Antibody Fv variants against a Rieske domain-containing protein

Target sequence: MFYVCKLDDLEIGDSIKLEQYKPPIAVIRGESGQVYAIDDTCTHAEASFCDGFVEGDTVECPLHMSVFCLKTGAPDNPPAIKAVATHIVNIKDGDVFIEVQR

Starting Fv, numbered sequentially along each chain: VH: EVQLVQSGAEVKKPGASVKVSCKASGYTFTNYYLHWVRQAPGQGLEWIGTILTGSGPTKYRRKFQGRVTMTADTSTSTVYMELSSLRSEDTAVYYCTRWSITDDGDMTAYWGQGTLVTVSS VL: DVQVTQSPSSLSASVGDRVTITCRSSQSLLNSDGDNVLSWYLHKPGKAPQLLIYGASDRASGVPDRFSGSGSGTDFTLTISSLQPEDFATYYCLQLLEPPDTFGQGTKVEIK

Predicted starting complex, target first:
Amino acid sequence: MFYVCKLDDLEIGDSIKLEQYKPPIAVIRGESGQVYAIDDTCTHAEASFCDGFVEGDTVECPLHMSVFCLKTGAPDNPPAIKAVATHIVNIKDGDVFIEVQR
Amino acid sequence: EVQLVQSGAEVKKPGASVKVSCKASGYTFTNYYLHWVRQAPGQGLEWIGTILTGSGPTKYRRKFQGRVTMTADTSTSTVYMELSSLRSEDTAVYYCTRWSITDDGDMTAYWGQGTLVTVSS
Amino acid sequence: DVQVTQSPSSLSASVGDRVTITCRSSQSLLNSDGDNVLSWYLHKPGKAPQLLIYGASDRASGVPDRFSGSGSGTDFTLTISSLQPEDFATYYCLQLLEPPDTFGQGTKVEIK
Repeated sequence: MFYVCKLDDLEIGDSIKLEQYKPPIAVIRGESGQVYAIDDTCTHAEASFCDGFVEGDTVECPLHMSVFCLKTGAPDNPPAIKAVATHIVNIKDGDVFIEVQR
Repeated sequence: EVQLVQSGAEVKKPGASVKVSCKASGYTFTNYYLHWVRQAPGQGLEWIGTILTGSGPTKYRRKFQGRVTMTADTSTSTVYMELSSLRSEDTAVYYCTRWSITDDGDMTAYWGQGTLVTVSS
Repeated sequence: DVQVTQSPSSLSASVGDRVTITCRSSQSLLNSDGDNVLSWYLHKPGKAPQLLIYGASDRASGVPDRFSGSGSGTDFTLTISSLQPEDFATYYCLQLLEPPDTFGQGTKVEIK
């Protein structure tokens, strides 16, 4: 379990890229206020979800039109076909932690 | 069940505009791409463009850039396509469509019933 | 823009015939995961297009086994193993890798 940030420092629609992992992990706060962790690299092309567009609890790849569910990592539409891995997020006393699922 | 229901046929004069609607039901309307495709008489299918519902980003085929506008109304779950400066070659059946991937990785496609737009003097 | 070109533009066939339609792309349709982002559609006048094949080779739900797709990268084939009366239609390939999404020009399959 790794410390990421204070919850209050992660605004709605913001993300943090954890580059110490390979591939990197994107920690993203959806519009619901929920925090999600997914592999940062879009499965269509090598693009960062931290540069993507968050709406609802989804993120769109910045290079392509594929929209991914933050909860499941699954794309809704081509050109991406395959899901990205998701990771466990724990919030304790206003602190955000992740547990990497690899 | 997913349904896309389009507005009725239109007859327009050259130079006018047309606005076709596509009402969606049976799925969460926002944050998904919806596409417009047309077929002119004796021609093949032609992709016009797409809109990401909710936030509203659009992409248009270059030949339509400047004449087409796509919008979405989340309160009615309806997408609109407006085509301006109409010409006779814009006479076509216009379809809205959604191409989606299920959680199992299968692709599915939903199409509206089509809207005939006739441009004649 | 990615161009997709179908061959033939039309063909005449009888019920029970094997029909083969090809689609060639101006660039590879493989995404970074190695999936081909190429679909095949059936279209009849007065009806909405119907998805037959996605991912170059995967049959959409409810599509009969006589329809199959093959190929990878730039060259793709739709095969109808035994043509039925309801299969007389125009067939389109569609690339979904790069906007603008592009249809092939269509292949009309007519009764002989």

The structures and effects described here are predictions from a structural model, and none has been verified by measurement.

The first design takes the starting Fv as its template and changes L to D at position 96 of VL, in CDR-L3, where the leucine rests against target P78. If this substitution were made, binding would be expected to suffer. The aspartate cannot be placed with confidence, so its contacts are unknown, but a charged group is probably costly to bury beside a nonpolar proline ring. The template keeps VL L96.

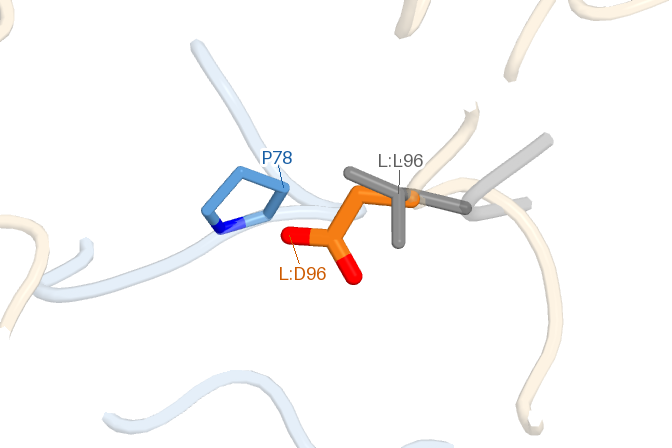
L to D at position 96 of VL beside target P78, with the old side chain in gray, the new one in orange and the target in blue. The close-ups each come from a single predicted structure, whose polar contacts are dashed; only those that persist from model to model count as bonds in the text.

The next design changes Y to T at position 32 of VH, in CDR-H1, where the tyrosine lies against target D76. This variant is predicted to bind far more tightly than the template. The threonine only grazes D76. Elsewhere, VH W99 gains packing against target P78, while VH I101 loses contact with target I81 and the VL D33 backbone loses its hydrogen bond to target K82. Removing the bulky ring may relieve crowding around D76 and let CDR-H3 settle differently. This design becomes the template.

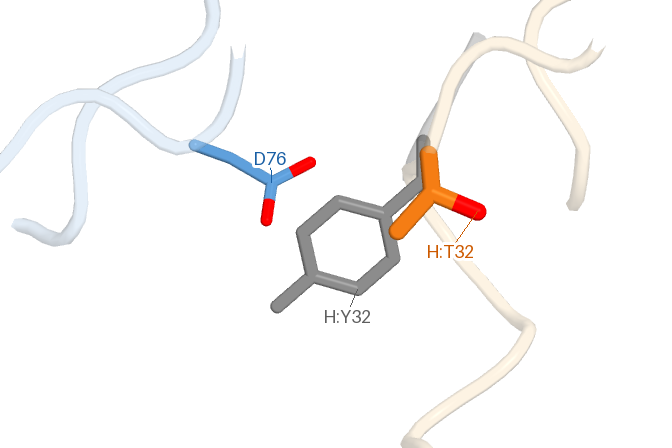
Y to T at position 32 of VH, with target D76.

In CDR-H2, P to R at position 57 of VH replaces a residue that has no stable contact with the target. With this substitution, predicted affinity increases. The arginine lies against target F53, which VH S55 no longer touches, and forms a salt bridge with target E60. A long, positive side chain probably suits this spot because it can reach both the aromatic ring and the acid on the target's strands. VH R57 joins VH T32 in the template.

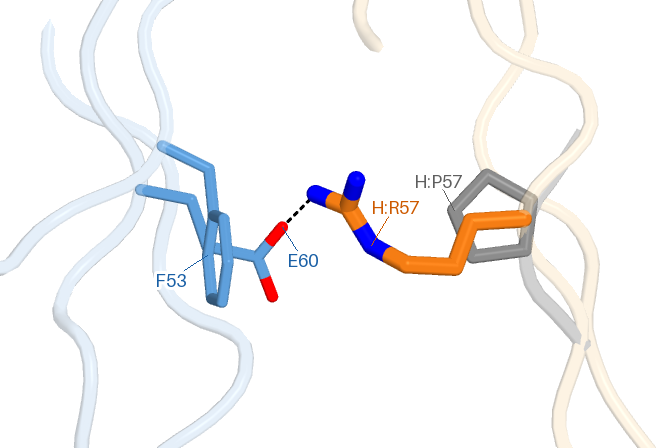
P to R at position 57 of VH, with target F53 and E60.

W to Q at position 99 of VH alters a CDR-H3 residue that, in the current template, only brushes target D76, N77 and P78. Relative to the template, the modelled association is essentially unaltered. The glutamine packs against P78, which suggests that a smaller, polar side chain can supply what the indole offers here. The template retains VH W99.

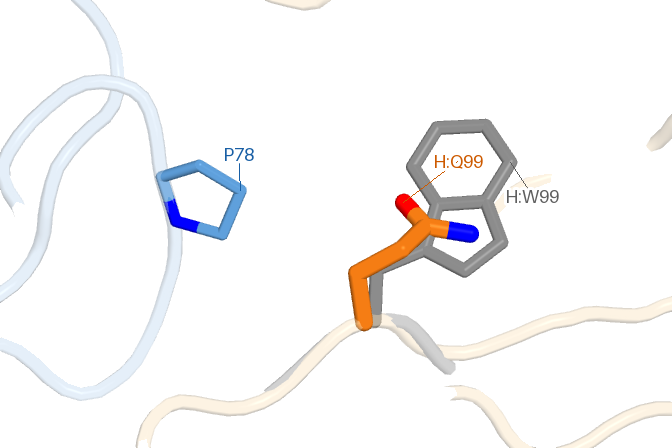
W to Q at position 99 of VH, with target P78.

One residue earlier in CDR-H3, R to Y at position 98 of VH replaces an arginine that forms a salt bridge with target D76. Following this substitution, the Fv is predicted to bind more weakly. The tyrosine touches D76 and hydrogen-bonds to it, and VL E98 gains a hydrogen bond to target H64. These contacts apparently do not make up for the lost charge pairing, and VH R98 stays.

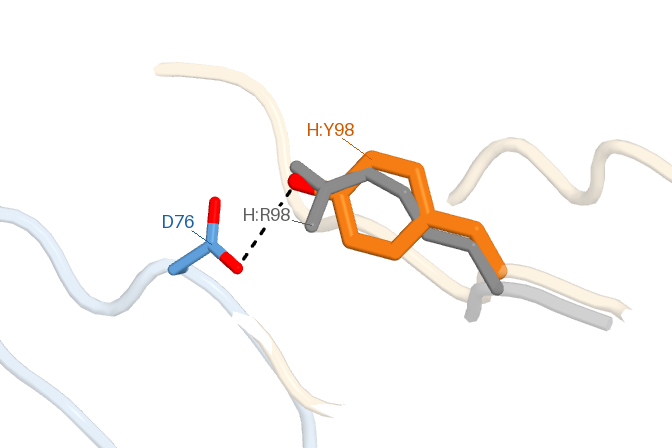
R to Y at position 98 of VH, with target D76.

In CDR-L1, D to A at position 33 of VL trims a side chain that sits against target T43 and K82. If this change were made, binding would be expected to stay much the same. The alanine loses the K82 contact but still touches T43, and the two backbones now share a hydrogen bond. The carboxylate seems to contribute little, or the new bond may offset its loss. The template is unchanged.

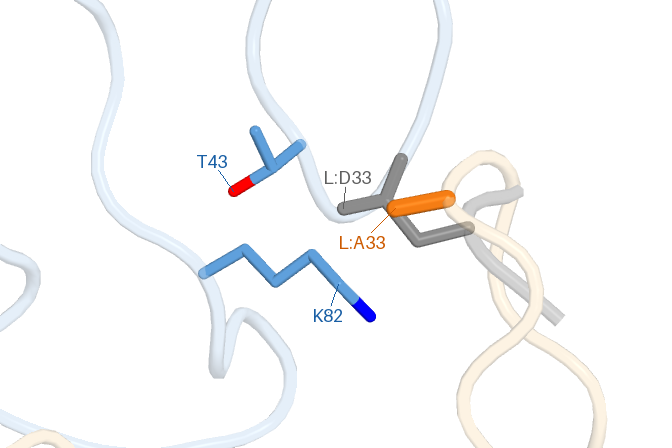
D to A at position 33 of VL, with target T43 and K82.

The adjacent substitution is S to L at position 32 of VL. The serine hydrogen-bonds to the backbone of target T43, H44 and A45, and it also meets H44 through packing and a bond between backbones. The leucine variant is predicted to bind about as tightly as the template. It keeps the backbone bond and lies along target H44, A45 and E46, so added packing plausibly balances the loss of the hydroxyl. The template keeps VL S32.

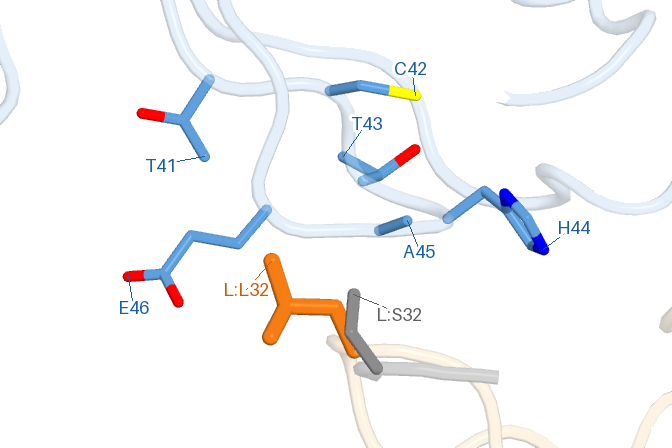
S to L at position 32 of VL, with the target segment from T41 to E46.

Back in CDR-H3, S to K at position 100 of VH lengthens a residue that makes only glancing contact with target D76. With lysine here, computed affinity stays roughly level. The lysine does form a salt bridge with D76. It may add little because VH R98 already pairs with that acid in the template, and because ordering and desolvating a lysine has a cost. The substitution is not carried forward.

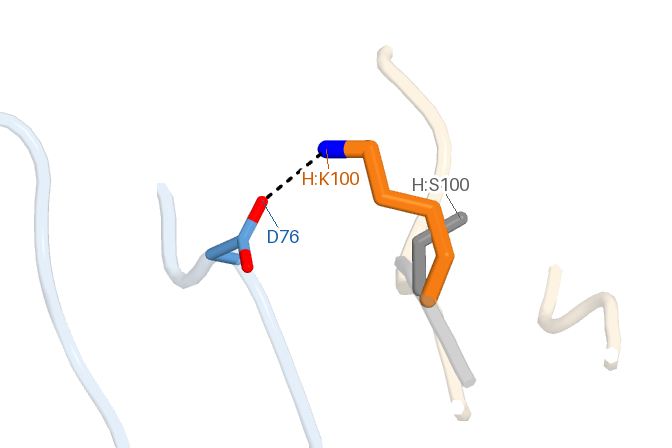
S to K at position 100 of VH, with target D76.

R to H at position 98 of VH returns to the CDR-H3 arginine that pairs with target D76. Relative to the template, the predicted association is greatly weakened. The histidine scarcely reaches D76. Being short and mostly neutral, it probably supplies neither the charge of arginine nor the hydrogen bond that tyrosine manages, which fits the order of the three residues. VH R98 remains in the template.

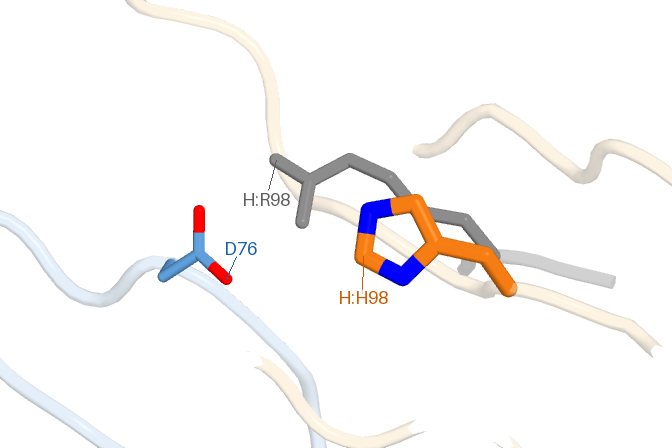
R to H at position 98 of VH, with target D76.

D to S at position 33 of VL again replaces the CDR-L1 aspartate that touches target T43 and K82. Following this substitution, the Fv is expected to bind about as strongly as before. The serine rests on T43 and hydrogen-bonds to its backbone through both side chain and main chain, but no longer contacts K82. As with alanine, the exchange appears to be an even one, and the template keeps VL D33.

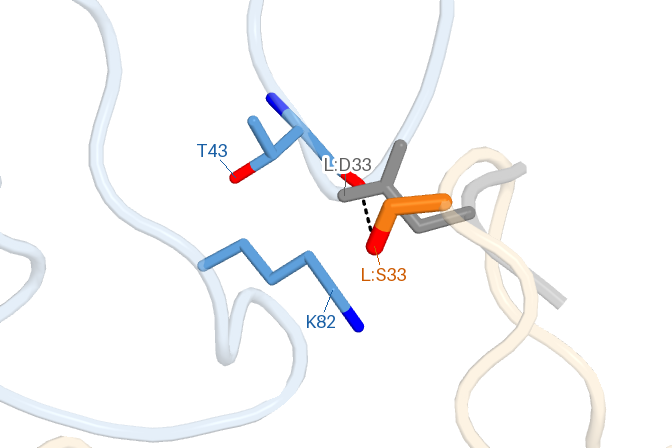
D to S at position 33 of VL, with target T43 and K82.

S to M at position 100 of VH puts a flexible, nonpolar side chain where the CDR-H3 serine skims target D76. Were this substitution made, predicted binding would be largely untouched. The methionine makes only faint contact with target D76 and N77, so its extra length seems to find no useful surface to cover. VH S100 stays.

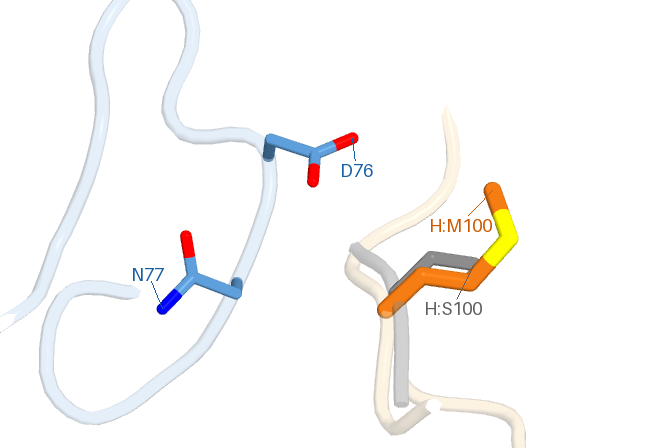
S to M at position 100 of VH, with target D76 and N77.

The next design combines L to K at position 52 of VH, in CDR-H2, with N to I at position 31 and D to F at position 35 of VL, both in CDR-L1. In the template, VH L52 lightly touches target E55, E60 and V67. VL N31 lies against target H44 and hydrogen-bonds to the backbone of target P79, while VL D35 touches target I81 and forms a salt bridge with target K82. The combined variant is predicted to bind more tightly than the template.

VH K52 packs against target E55 and forms salt bridges with E55 and E60, and VH R57 now pairs with E55 too. VL I31 and VL F35 keep the packing against target H44 and I81 respectively but give up the polar bonds, and VL D33 loses contact with target T43. More positive charge at the acidic patch is a plausible source of the gain, as is more hydrophobic packing in CDR-L1, but no variant separates these effects. All three substitutions enter the template.

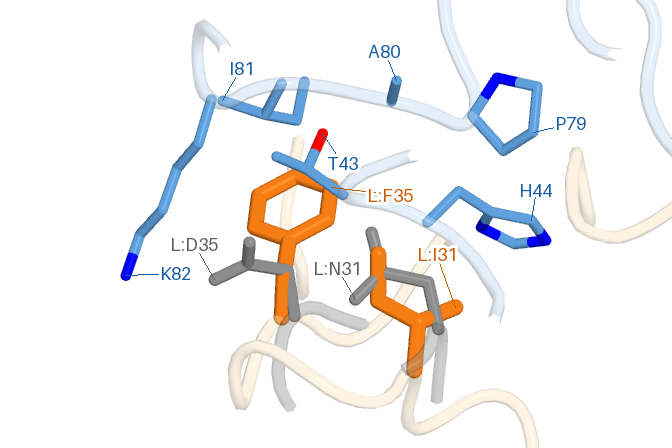
N to I at position 31 and D to F at position 35 of VL, with target T43, H44 and P79 to K82.

Another combination changes T to F at position 50 of VH (CDR-H2), S to R at position 100 of VH (CDR-H3) and F to M at position 35 of VL (CDR-L1). Beforehand, VH T50 contacts target M65, VH S100 brushes target D76, N77 and P78, and VL F35 rests on target I81. With these substitutions together, affinity is expected to decrease.

VH F50 and VL M35 keep the same partners, and VH R100 only grazes target D76 and P78. However, VH R57 loses its packing against target F53, as does VH K59 against target M65. The larger ring at VH position 50 might displace these neighbours, although the decline cannot be assigned to any one substitution. None is carried forward.

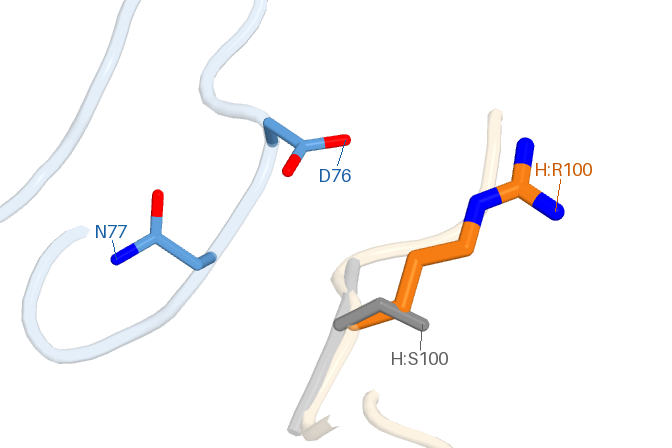
S to R at position 100 of VH, with target D76 and N77.

W to D at position 99 of VH replaces the CDR-H3 tryptophan, which in this template packs against target P78. Relative to the template, the computed strength of association hardly changes. The aspartate still contacts P78, although VL L96 no longer does. Together with the glutamine variant, this suggests that the position tolerates quite different side chains. The template keeps VH W99.

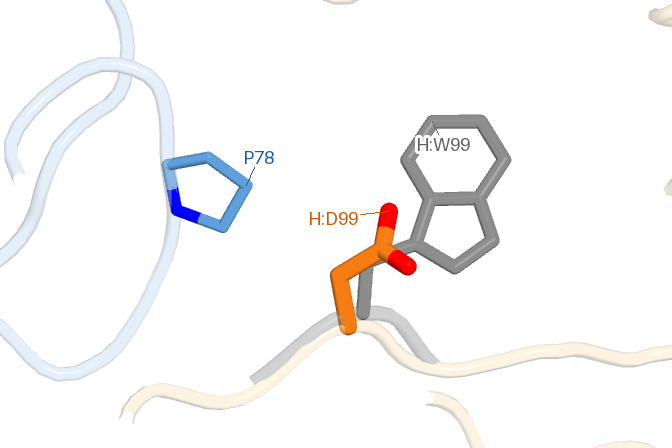
W to D at position 99 of VH, with target P78.

L to Y at position 96 of VL puts an aromatic ring where the CDR-L3 leucine meets target P78. Following this substitution, the Fv is predicted to bind about as strongly as before. The tyrosine covers target P78 and P79, and VL L97 gains contact with target H64. Both leucine and tyrosine offer the nonpolar surface that aspartate lacks, which probably explains why both fit, though the contacts do not explain why the extra packing brings no gain. VL L96 is retained.

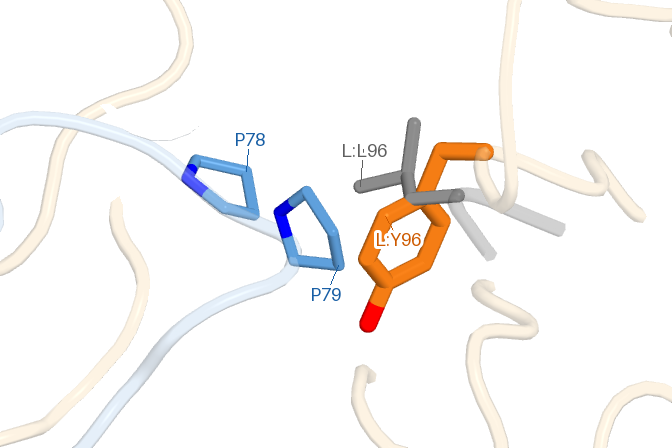
L to Y at position 96 of VL, with target P78 and P79.

The best design overall carries VH T32, K52 and R57 together with VL I31 and F35. It is predicted to bind far better than the starting Fv, and its interface is modelled with confidence.

Its sequence is: VH: EVQLVQSGAEVKKPGASVKVSCKASGYTFTNTYLHWVRQAPGQGLEWIGTIKTGSGRTKYRRKFQGRVTMTADTSTSTVYMELSSLRSEDTAVYYCTRWSITDDGDMTAYWGQGTLVTVSS VL: DVQVTQSPSSLSASVGDRVTITCRSSQSLLISDGFNVLSWYLHKPGKAPQLLIYGASDRASGVPDRFSGSGSGTDFTLTISSLQPEDFATYYCLQLLEPPDTFGQGTKVEIK

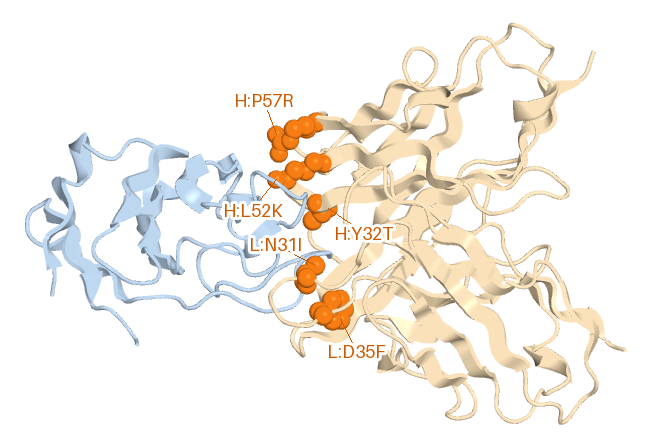
The whole final complex, with the target in pale blue, the Fv in pale orange and the side chains that differ from the start as orange spheres.

Against this target, the predictions favor long, positive side chains facing the acidic residues. The clearest case is VH R98 at target D76. VH R57 and VH K52 pair with target E55 and E60, though the lysine is assessed only in combination, and VH Y33 also hydrogen-bonds to E60. At VH position 32, the small threonine is strongly preferred to tyrosine.

Around these charges, the predictions favor mostly nonpolar packing. VH I101, VH M107, VL F35, VL V37 and a leucine or tyrosine at VL position 96 cover the target loop from P75 to I81. VH Y33, VH T50, VH K59 and VL P99 surround target M65, and VL I31 meets target H44. VH positions 99 and 100 and VL positions 32 and 33 accept the single substitutions tried without benefit, even when a new bond appears. The predictions argue against aspartate at VL position 96, the combination of VH F50, VH R100 and VL M35, and replacing VH R98 with tyrosine or, above all, histidine.